# Substitutions in a minibinder against SdhE

The binder covered a largely helical surface of the FAD assembly factor SdhE from Pseudomonadota, where exposed nonpolar side chains lay among charged residues and short loops. All structures and binding effects described here were predicted by computer, and none was measured.

Target sequence: MHELDRVKREKLRWACRRGMLELDLFLVPFFENKYDSLPLAEQGNFEEMLHHTDPELLSWLMGHETPTVANIQTIVTKIREFRLQN

Starting minibinder, 94 residues: SPEEIRERRKKKLVKRGEKFLKRSLKIGEYPDENLILALDIAGGLIEKLKPYDVTEDFLKEIKESLRKAIKETDNEKIKEMARKRLEVLDEIAQ

Computed backbone of the complex, before any changes:
Amino acid sequence: MHELDRVKREKLRWACRRGMLELDLFLVPFFENKYDSLPLAEQGNFEEMLHHTDPELLSWLMGHETPTVANIQTIVTKIREFRLQN
Amino acid sequence: SPEEIRERRKKKLVKRGEKFLKRSLKIGEYPDENLILALDIAGGLIEKLKPYDVTEDFLKEIKESLRKAIKETDNEKIKEMARKRLEVLDEIAQ
Repeated sequence: MHELDRVKREKLRWACRRGMLELDLFLVPFFENKYDSLPLAEQGNFEEMLHHTDPELLSWLMGHETPTVANIQTIVTKIREFRLQN
Repeated sequence: SPEEIRERRKKKLVKRGEKFLKRSLKIGEYPDENLILALDIAGGLIEKLKPYDVTEDFLKEIKESLRKAIKETDNEKIKEMARKRLEVLDEIAQ
């Protein structure tokens, strides 16, 4: 269990690095500084969000489009708020 | 070759940066929060571009967008962020 949690977190760390600078500037600082403090349900929403394409993620995070799934919309809002405060 | 890899990365970064800025720095089209996020990300892009030679066209495009933001916005935070990015870009051009 402890080792599986460490492996899972390292997989997520790699998943945050999209290779698109705009996305990395949103995702990496949020993962490094906020992810561990999220409730488990919201951690799951973040994981689900990362399964989407780079164009979708960027469009949501920049506010050009709104996710249609409420759980994804919630976590996108938290990532945006994190950038706005820092 | 290492030079080809570096040039390919440079072209990709510049092309995406230009596309991002053209879409994201549109005054009056998006809420102030979206523009603040766009300026925040633009600052990070500028920092990542410093080790690379960027084209004059790219610099001209960004500077024009930033000057327009300073002139047209009523939001003092947006003016401050845009001025700071302009200062950094003017130093790169030297």

Binder helix 1 and the following loop met target Met20, Glu22, Met62 and His64. Helix 2 ran from target Gly63, Arg80, Arg83 and Leu84 across Phe26 and Leu25 to Leu21. Each design was made from, and compared with, the best one so far, called the reference.

## 1. Leucine 37 to asparagine

Binder Leu37, in helix 2, rested against target Arg80, Arg83 and Leu84. When it became asparagine, binding was predicted to be far poorer. No reliable bound arrangement emerged, suggesting that a polar amide could not replace the nonpolar packing here.

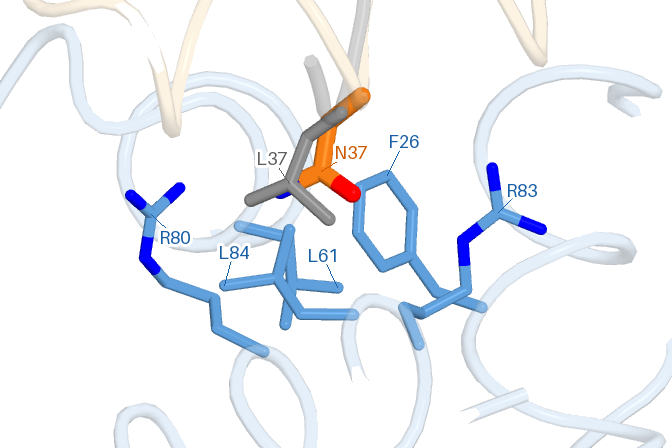
Leucine 37 (gray) to asparagine (orange), with target Phe26, Leu61, Arg80, Arg83 and Leu84 in blue. Here and below, any dashes link polar atoms that lie close in one sampled model; the text goes by what most predictions agree on, which may be fewer bonds.

## 2. Arginine 23 to glutamate

In binder helix 1, Arg23 lay against target His64 and hydrogen-bonded to it. The glutamate variant was expected to bind about as well as the reference, which was retained. Glu23 had no lasting target contact, while binder Glu33 gained a salt bridge to target Arg80. The old contact was perhaps dispensable, or its loss was offset.

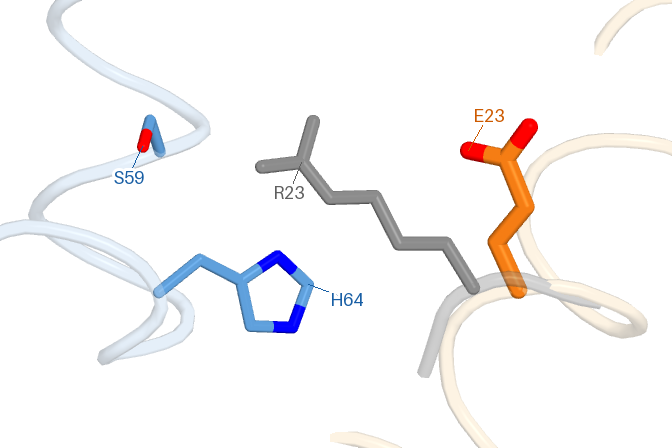
Arginine 23 to glutamate, with target Ser59 and His64.

## 3. Arginine 16 to tyrosine

Binder Arg16, in helix 1, touched target Met20 and formed a salt bridge with Glu22. With tyrosine in its place, predicted binding was reduced. The ring only grazed Glu22, and a neutral side chain probably made a poorer partner for that acidic residue.

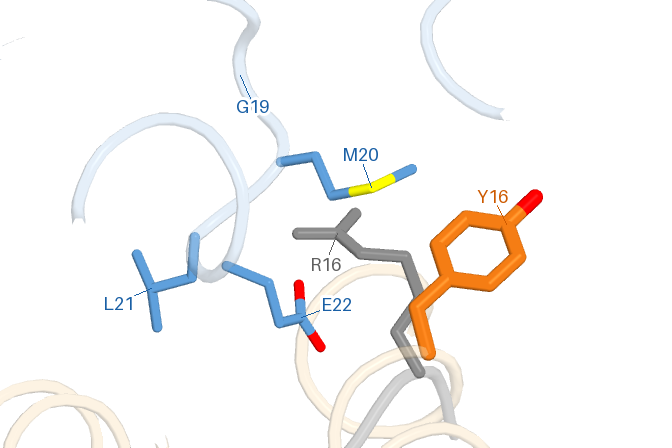
Arginine 16 to tyrosine, with target Gly19, Met20, Leu21 and Glu22.

## 4. Aspartate 40 to asparagine

Asp40, in binder helix 2, formed a salt bridge with target Arg83. When asparagine was substituted, binding was predicted to be poorer. Asn40 hydrogen-bonded to the Arg83 backbone instead, and binder Glu33 paired with target Arg80. Since aspartate and asparagine are similar in size, the lost charge was the likely cause.

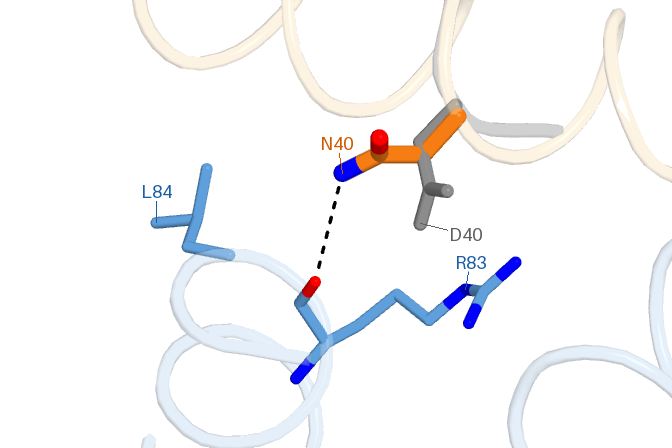
Aspartate 40 to asparagine, with target Arg83 and Leu84.

## 5. Leucine 37 to isoleucine

Binder Leu37, against target Arg80, Arg83 and Leu84, was exchanged for its isomer. The isoleucine variant was predicted to bind more avidly and became the reference.

Ile37 kept Arg80 and Leu84 but reached target Phe26 in place of Arg83. Branching nearer the backbone may have fitted this nonpolar patch better. Elsewhere, binder Asn34 and Leu45 gained packing with target Gly63 and Leu25, respectively, and binder Lys77 hydrogen-bonded to the target Leu84 backbone. Binder Arg16 lost its salt bridge, and binder Lys48 left target Leu21.

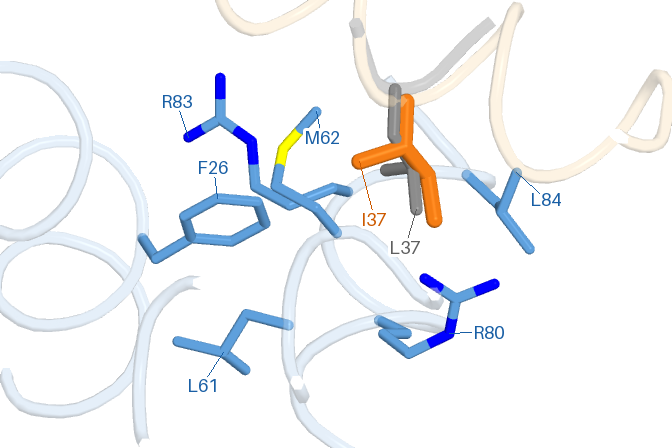
Leucine 37 to isoleucine, with target Phe26, Arg80, Arg83 and Leu84.

## 6. Asparagine 34 to aspartate

Binder Asn34, in helix 2, touched target Gly63 and hydrogen-bonded to its backbone and to Arg80. With aspartate there, modelled binding was maintained, and the reference stayed. Asp34 gave up Gly63 but formed a salt bridge with Arg80, which plausibly compensated. Binder Phe20 also gained target Leu58, while binder Leu45 lost target Leu25.

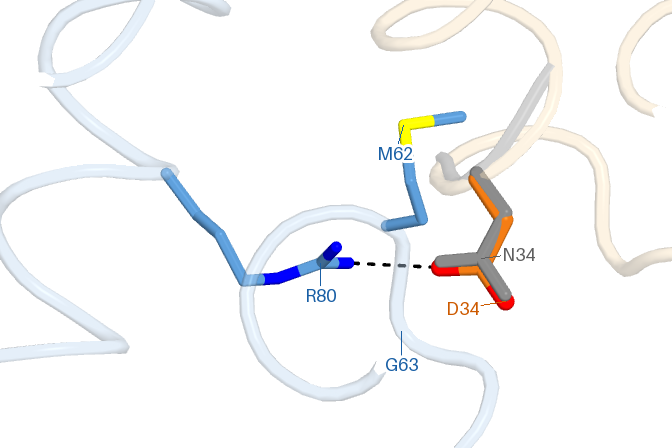
Asparagine 34 to aspartate, with target Met62, Gly63 and Arg80.

## 7. Leucine 49 to aspartate

Leu49, in binder helix 2, only brushed target Leu21. When it became aspartate, binding was expected to be much poorer. The binder could not be placed with confidence. So slight a contact hardly explained this, although a charge here may have disrupted the binder's own packing.

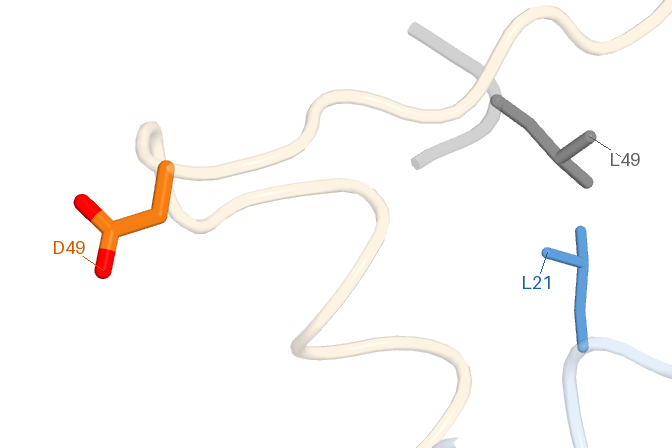
Leucine 49 to aspartate, with the variant laid onto the earlier design's pose near target Leu21.

## 8. Glutamate 33 to isoleucine

Binder Glu33, in helix 2, formed a salt bridge with target Arg80 and lay against Leu84. The isoleucine variant was predicted to bind far less avidly than the reference. Its bound position was uncertain. Removing an acidic partner for Arg80 may have loosened this end of the interface.

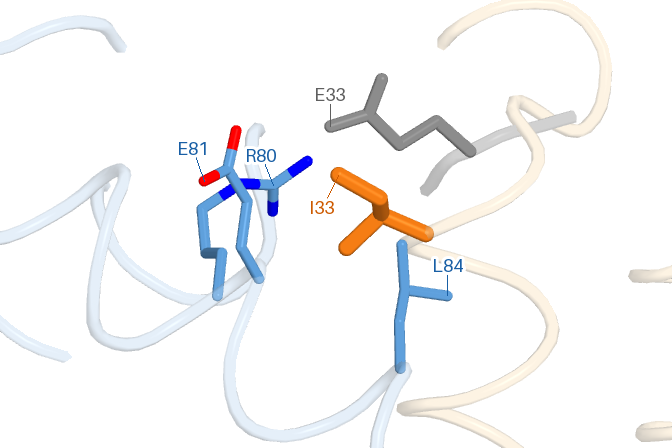
Glutamate 33 to isoleucine, with target Arg80, Glu81 and Leu84.

## 9. Leucine 13 to methionine

Leu13, in binder helix 1, contacted target Leu21. With methionine substituted, predicted binding was maintained, and the change was not kept. Met13 met the same residue, apparently serving as an equivalent nonpolar partner. Binder Arg16 and Phe20 picked up target Met20 and Leu58, respectively, without evident benefit.

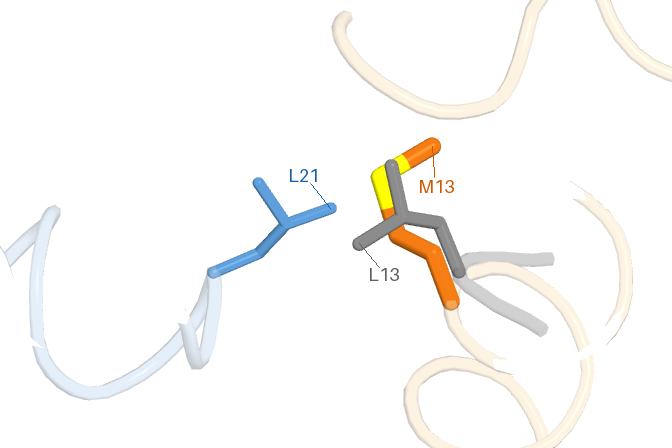
Leucine 13 to methionine, with target Leu21.

## 10. Isoleucine 37 to methionine

Binder Ile37 sat against target Phe26, Arg80 and Leu84. When methionine replaced it, computed binding was poorer. Met37 kept those neighbors and added target Met62 and Arg83. Binder Lys48 regained target Leu21, but binder Lys77 lost its hydrogen bond. A compact shape seemed to matter more than reach, perhaps because flexible methionine is costlier to hold in place.

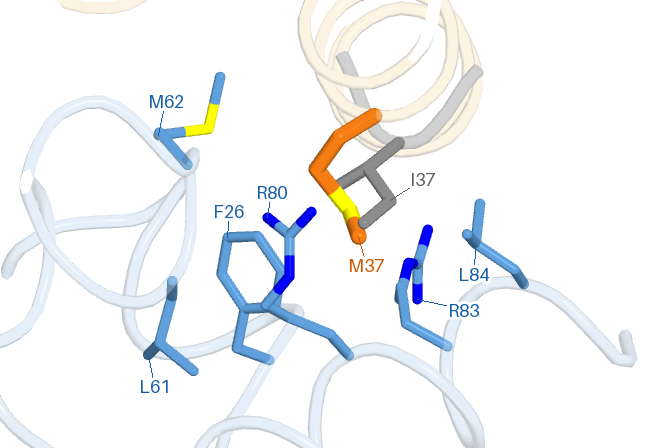
Isoleucine 37 to methionine, with target Phe26, Met62, Arg80, Arg83 and Leu84.

## 11. Leucine 49 to isoleucine

Binder Leu49 made only glancing contact with target Leu21. The isoleucine variant was expected to bind about as well as the reference and was set aside. Ile49 remained marginal to the interface, while binder Arg16 gained target Met20. Together with the aspartate result, this suggested that position 49 needed nonpolar character more than an exact shape.

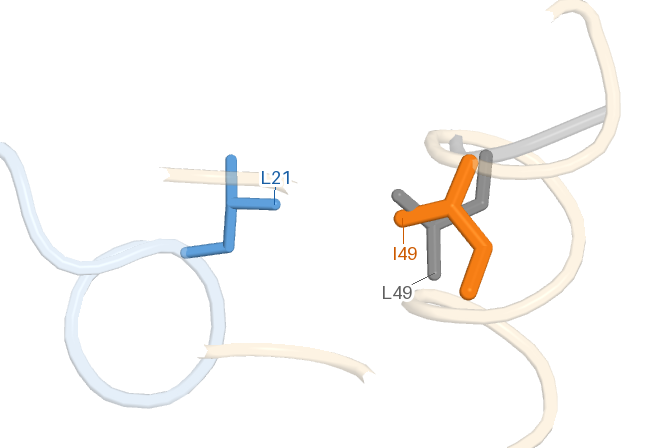
Leucine 49 to isoleucine, with target Leu21.

## 12. Tyrosine 30 to threonine

Tyr30, in the loop between binder helices 1 and 2, leaned on target His64. With threonine in its place, predicted binding was greatly reduced. No dependable complex was obtained. Threonine was probably too short to replace the broad ring against the histidine, and it may also have altered the loop.

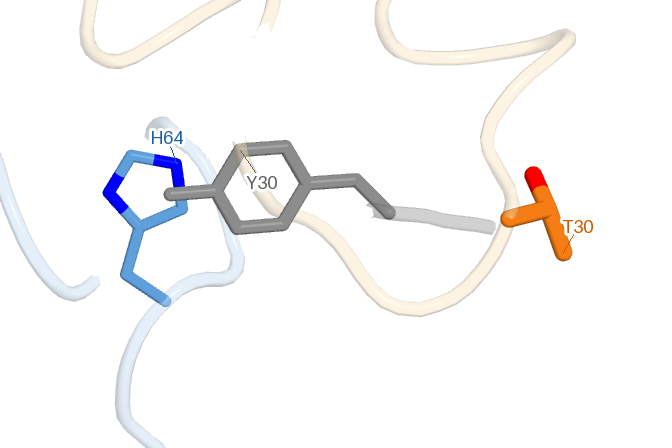
Tyrosine 30 to threonine, with the variant laid onto the earlier design's pose near target His64.

## 13. Isoleucine 41 to tryptophan

Binder Ile41, midway along helix 2, nestled among target Glu22, Leu25, Phe26 and Arg83. When it became tryptophan, binding was predicted to be far poorer. The model gave no trustworthy placement, and the bulky indole presumably exceeded the space at this central position.

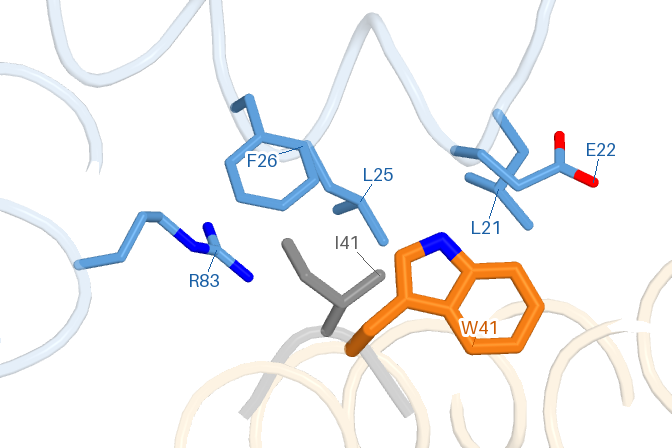
Isoleucine 41 to tryptophan, with target Leu21, Glu22, Leu25, Phe26 and Arg83.

## 14. Serine 24 to glutamate

Ser24, in binder helix 1, scarcely reached target Met62. The glutamate variant was predicted to bind more avidly and became the reference, retaining Ile37. Glu24 lay against target Met62 and His64 and hydrogen-bonded to the histidine, while binder Phe20 gained target Leu58. The longer side chain likely spanned a gap, offering methylene groups for packing and a carboxylate as a hydrogen-bond acceptor.

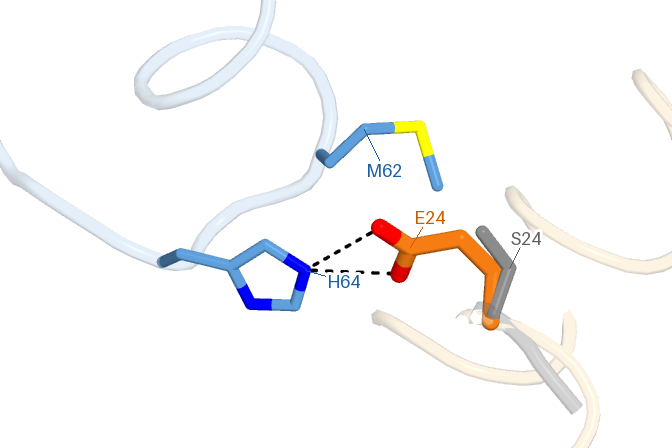
Serine 24 to glutamate, with target Met62 and His64.

## 15. Aspartate 53 to glutamate

Binder Asp53, in the loop after helix 2, had no persistent target contact. With glutamate there, modelled binding was maintained, and the reference stayed. Glu53 also lay clear of the target, so lengthening the side chain at constant charge presumably changed little.

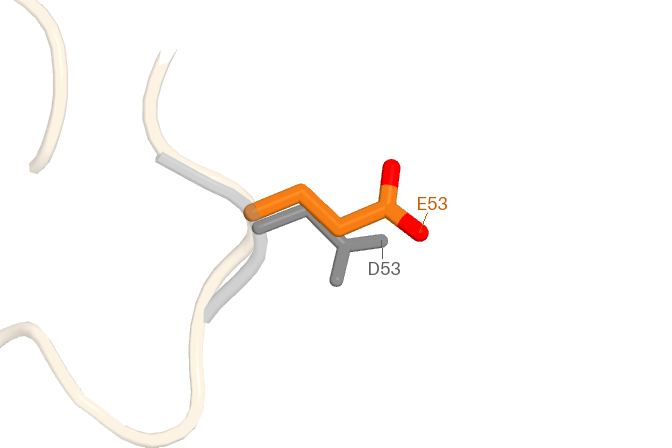
Aspartate 53 to glutamate, with no target residue near enough to draw.

## 16. Lysine 48 to arginine

In this reference, Lys48 of binder helix 2 lay along target Leu21 and Leu25. When it became arginine, predicted binding was comparable, and lysine was retained. Arg48 touched only Leu21. Either long, basic side chain seemed able to cover this edge of the nonpolar patch.

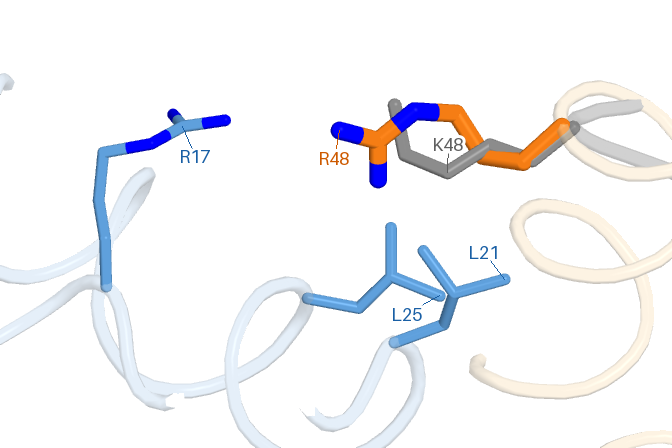
Lysine 48 to arginine, with target Arg17, Leu21 and Leu25.

## 17. Phenylalanine 20 to tyrosine

Binder Phe20, in helix 1, pressed against target Glu22, Leu58 and Met62. The tyrosine variant was expected to bind less avidly than the reference. Tyr20 kept Glu22 and Met62 but lost Leu58. The added hydroxyl probably suited these partly nonpolar surroundings poorly, since burying it would mean shedding water.

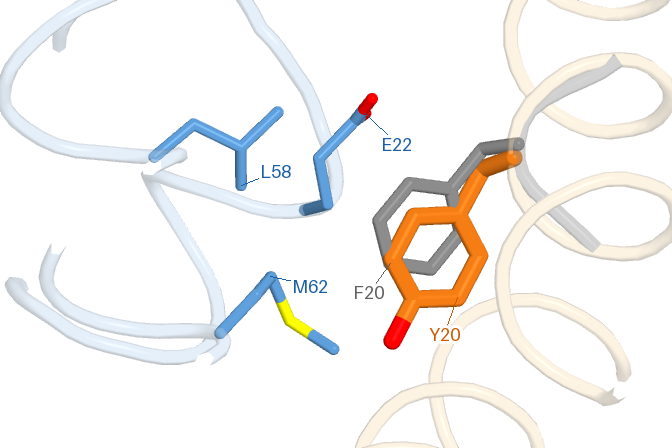
Phenylalanine 20 to tyrosine, with target Glu22, Leu58 and Met62.

## 18. Phenylalanine 58 to glutamate

Phe58, in binder helix 3, made no sustained contact with the target. With glutamate substituted, predicted binding was enhanced, and this design became the reference.

Glu58 was also outside the interface. Binder Arg16 gained packing with target Leu21 and Glu22, and binder Leu45 with target Glu22, while binder Leu13 and Phe20 lost target Leu21 and Leu58, respectively. The helices may have shifted, but the contacts did not clearly explain the gain.

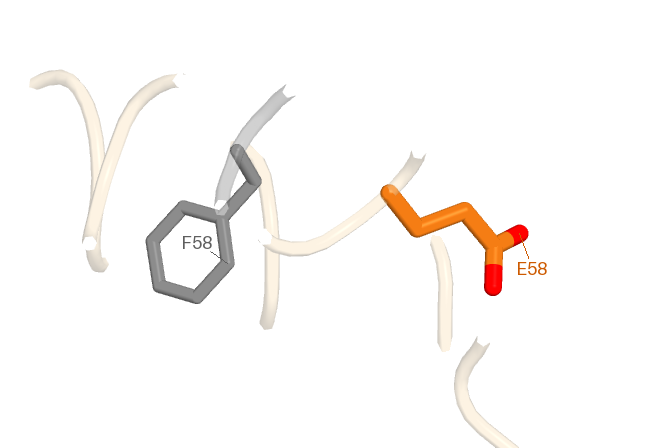
Phenylalanine 58 to glutamate, with the old binder laid onto the new pose and no target residue near enough to draw.

## 19. Asparagine 34 to tyrosine

Binder Asn34 linked the target Gly63 backbone and Arg80 through hydrogen bonds. When it became tyrosine, binding was predicted to be much poorer. Tyr34 kept the Gly63 contacts but lost Arg80, and binder Glu33 and Ile36 both left target Leu84. Given that aspartate was tolerated, this position probably needed a small partner for Arg80, and the ring may have pushed its neighbors away.

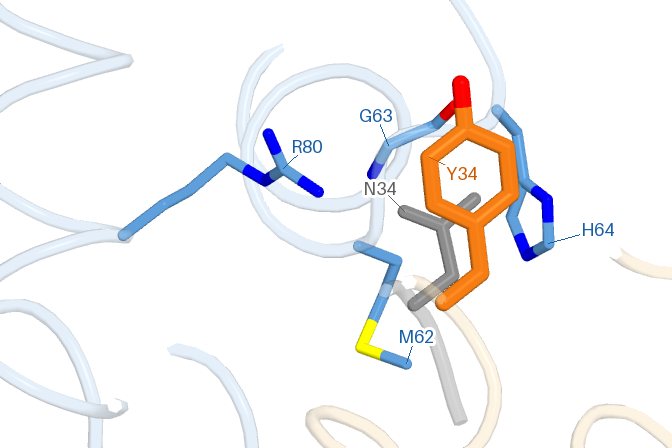
Asparagine 34 to tyrosine, with target Met62, Gly63, His64 and Arg80.

## The final design and the target's preferences

Design 18 was the best overall, combining leucine 37 to isoleucine, serine 24 to glutamate and phenylalanine 58 to glutamate. It was predicted to bind far better than the start, with a confidently modelled interface.

Final sequence: SPEEIRERRKKKLVKRGEKFLKRELKIGEYPDENLIIALDIAGGLIEKLKPYDVTEDELKEIKESLRKAIKETDNEKIKEMARKRLEVLDEIAQ

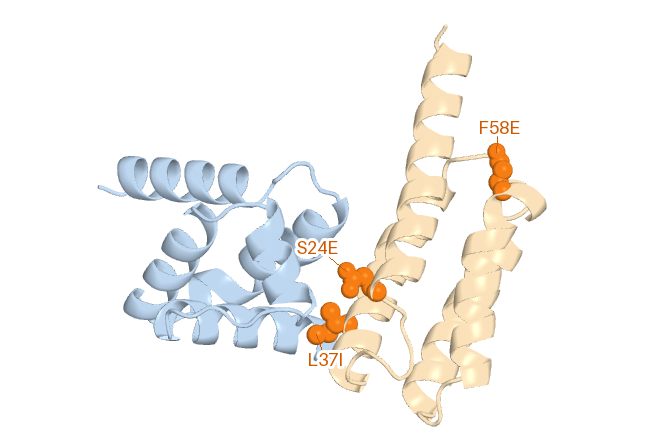
The final complex, with the target pale blue, the binder pale orange and side chains that differ from the start as orange spheres.

The predictions favored a nonpolar center on binder helix 2, with Ile37 and Ile41 against target Phe26. Around it, they favored acidic binder residues at 33 and 40, facing target Arg80 and Arg83, and a small partner for Arg80, asparagine or aspartate, at 34. Along helix 1 and its loop, the preferred binder residues were Arg16 for a salt bridge to target Glu22, Phe20 against target Met62, and Glu24 and Tyr30 against target His64. Glutamate at binder position 58 apparently helped indirectly.

The predictions disfavored asparagine or methionine at binder position 37, large rings at 34 or 41, loss of charge at 16, 33 or 40, a ring hydroxyl at 20, a short side chain at 30, and an acid in place of the nonpolar residue at 49.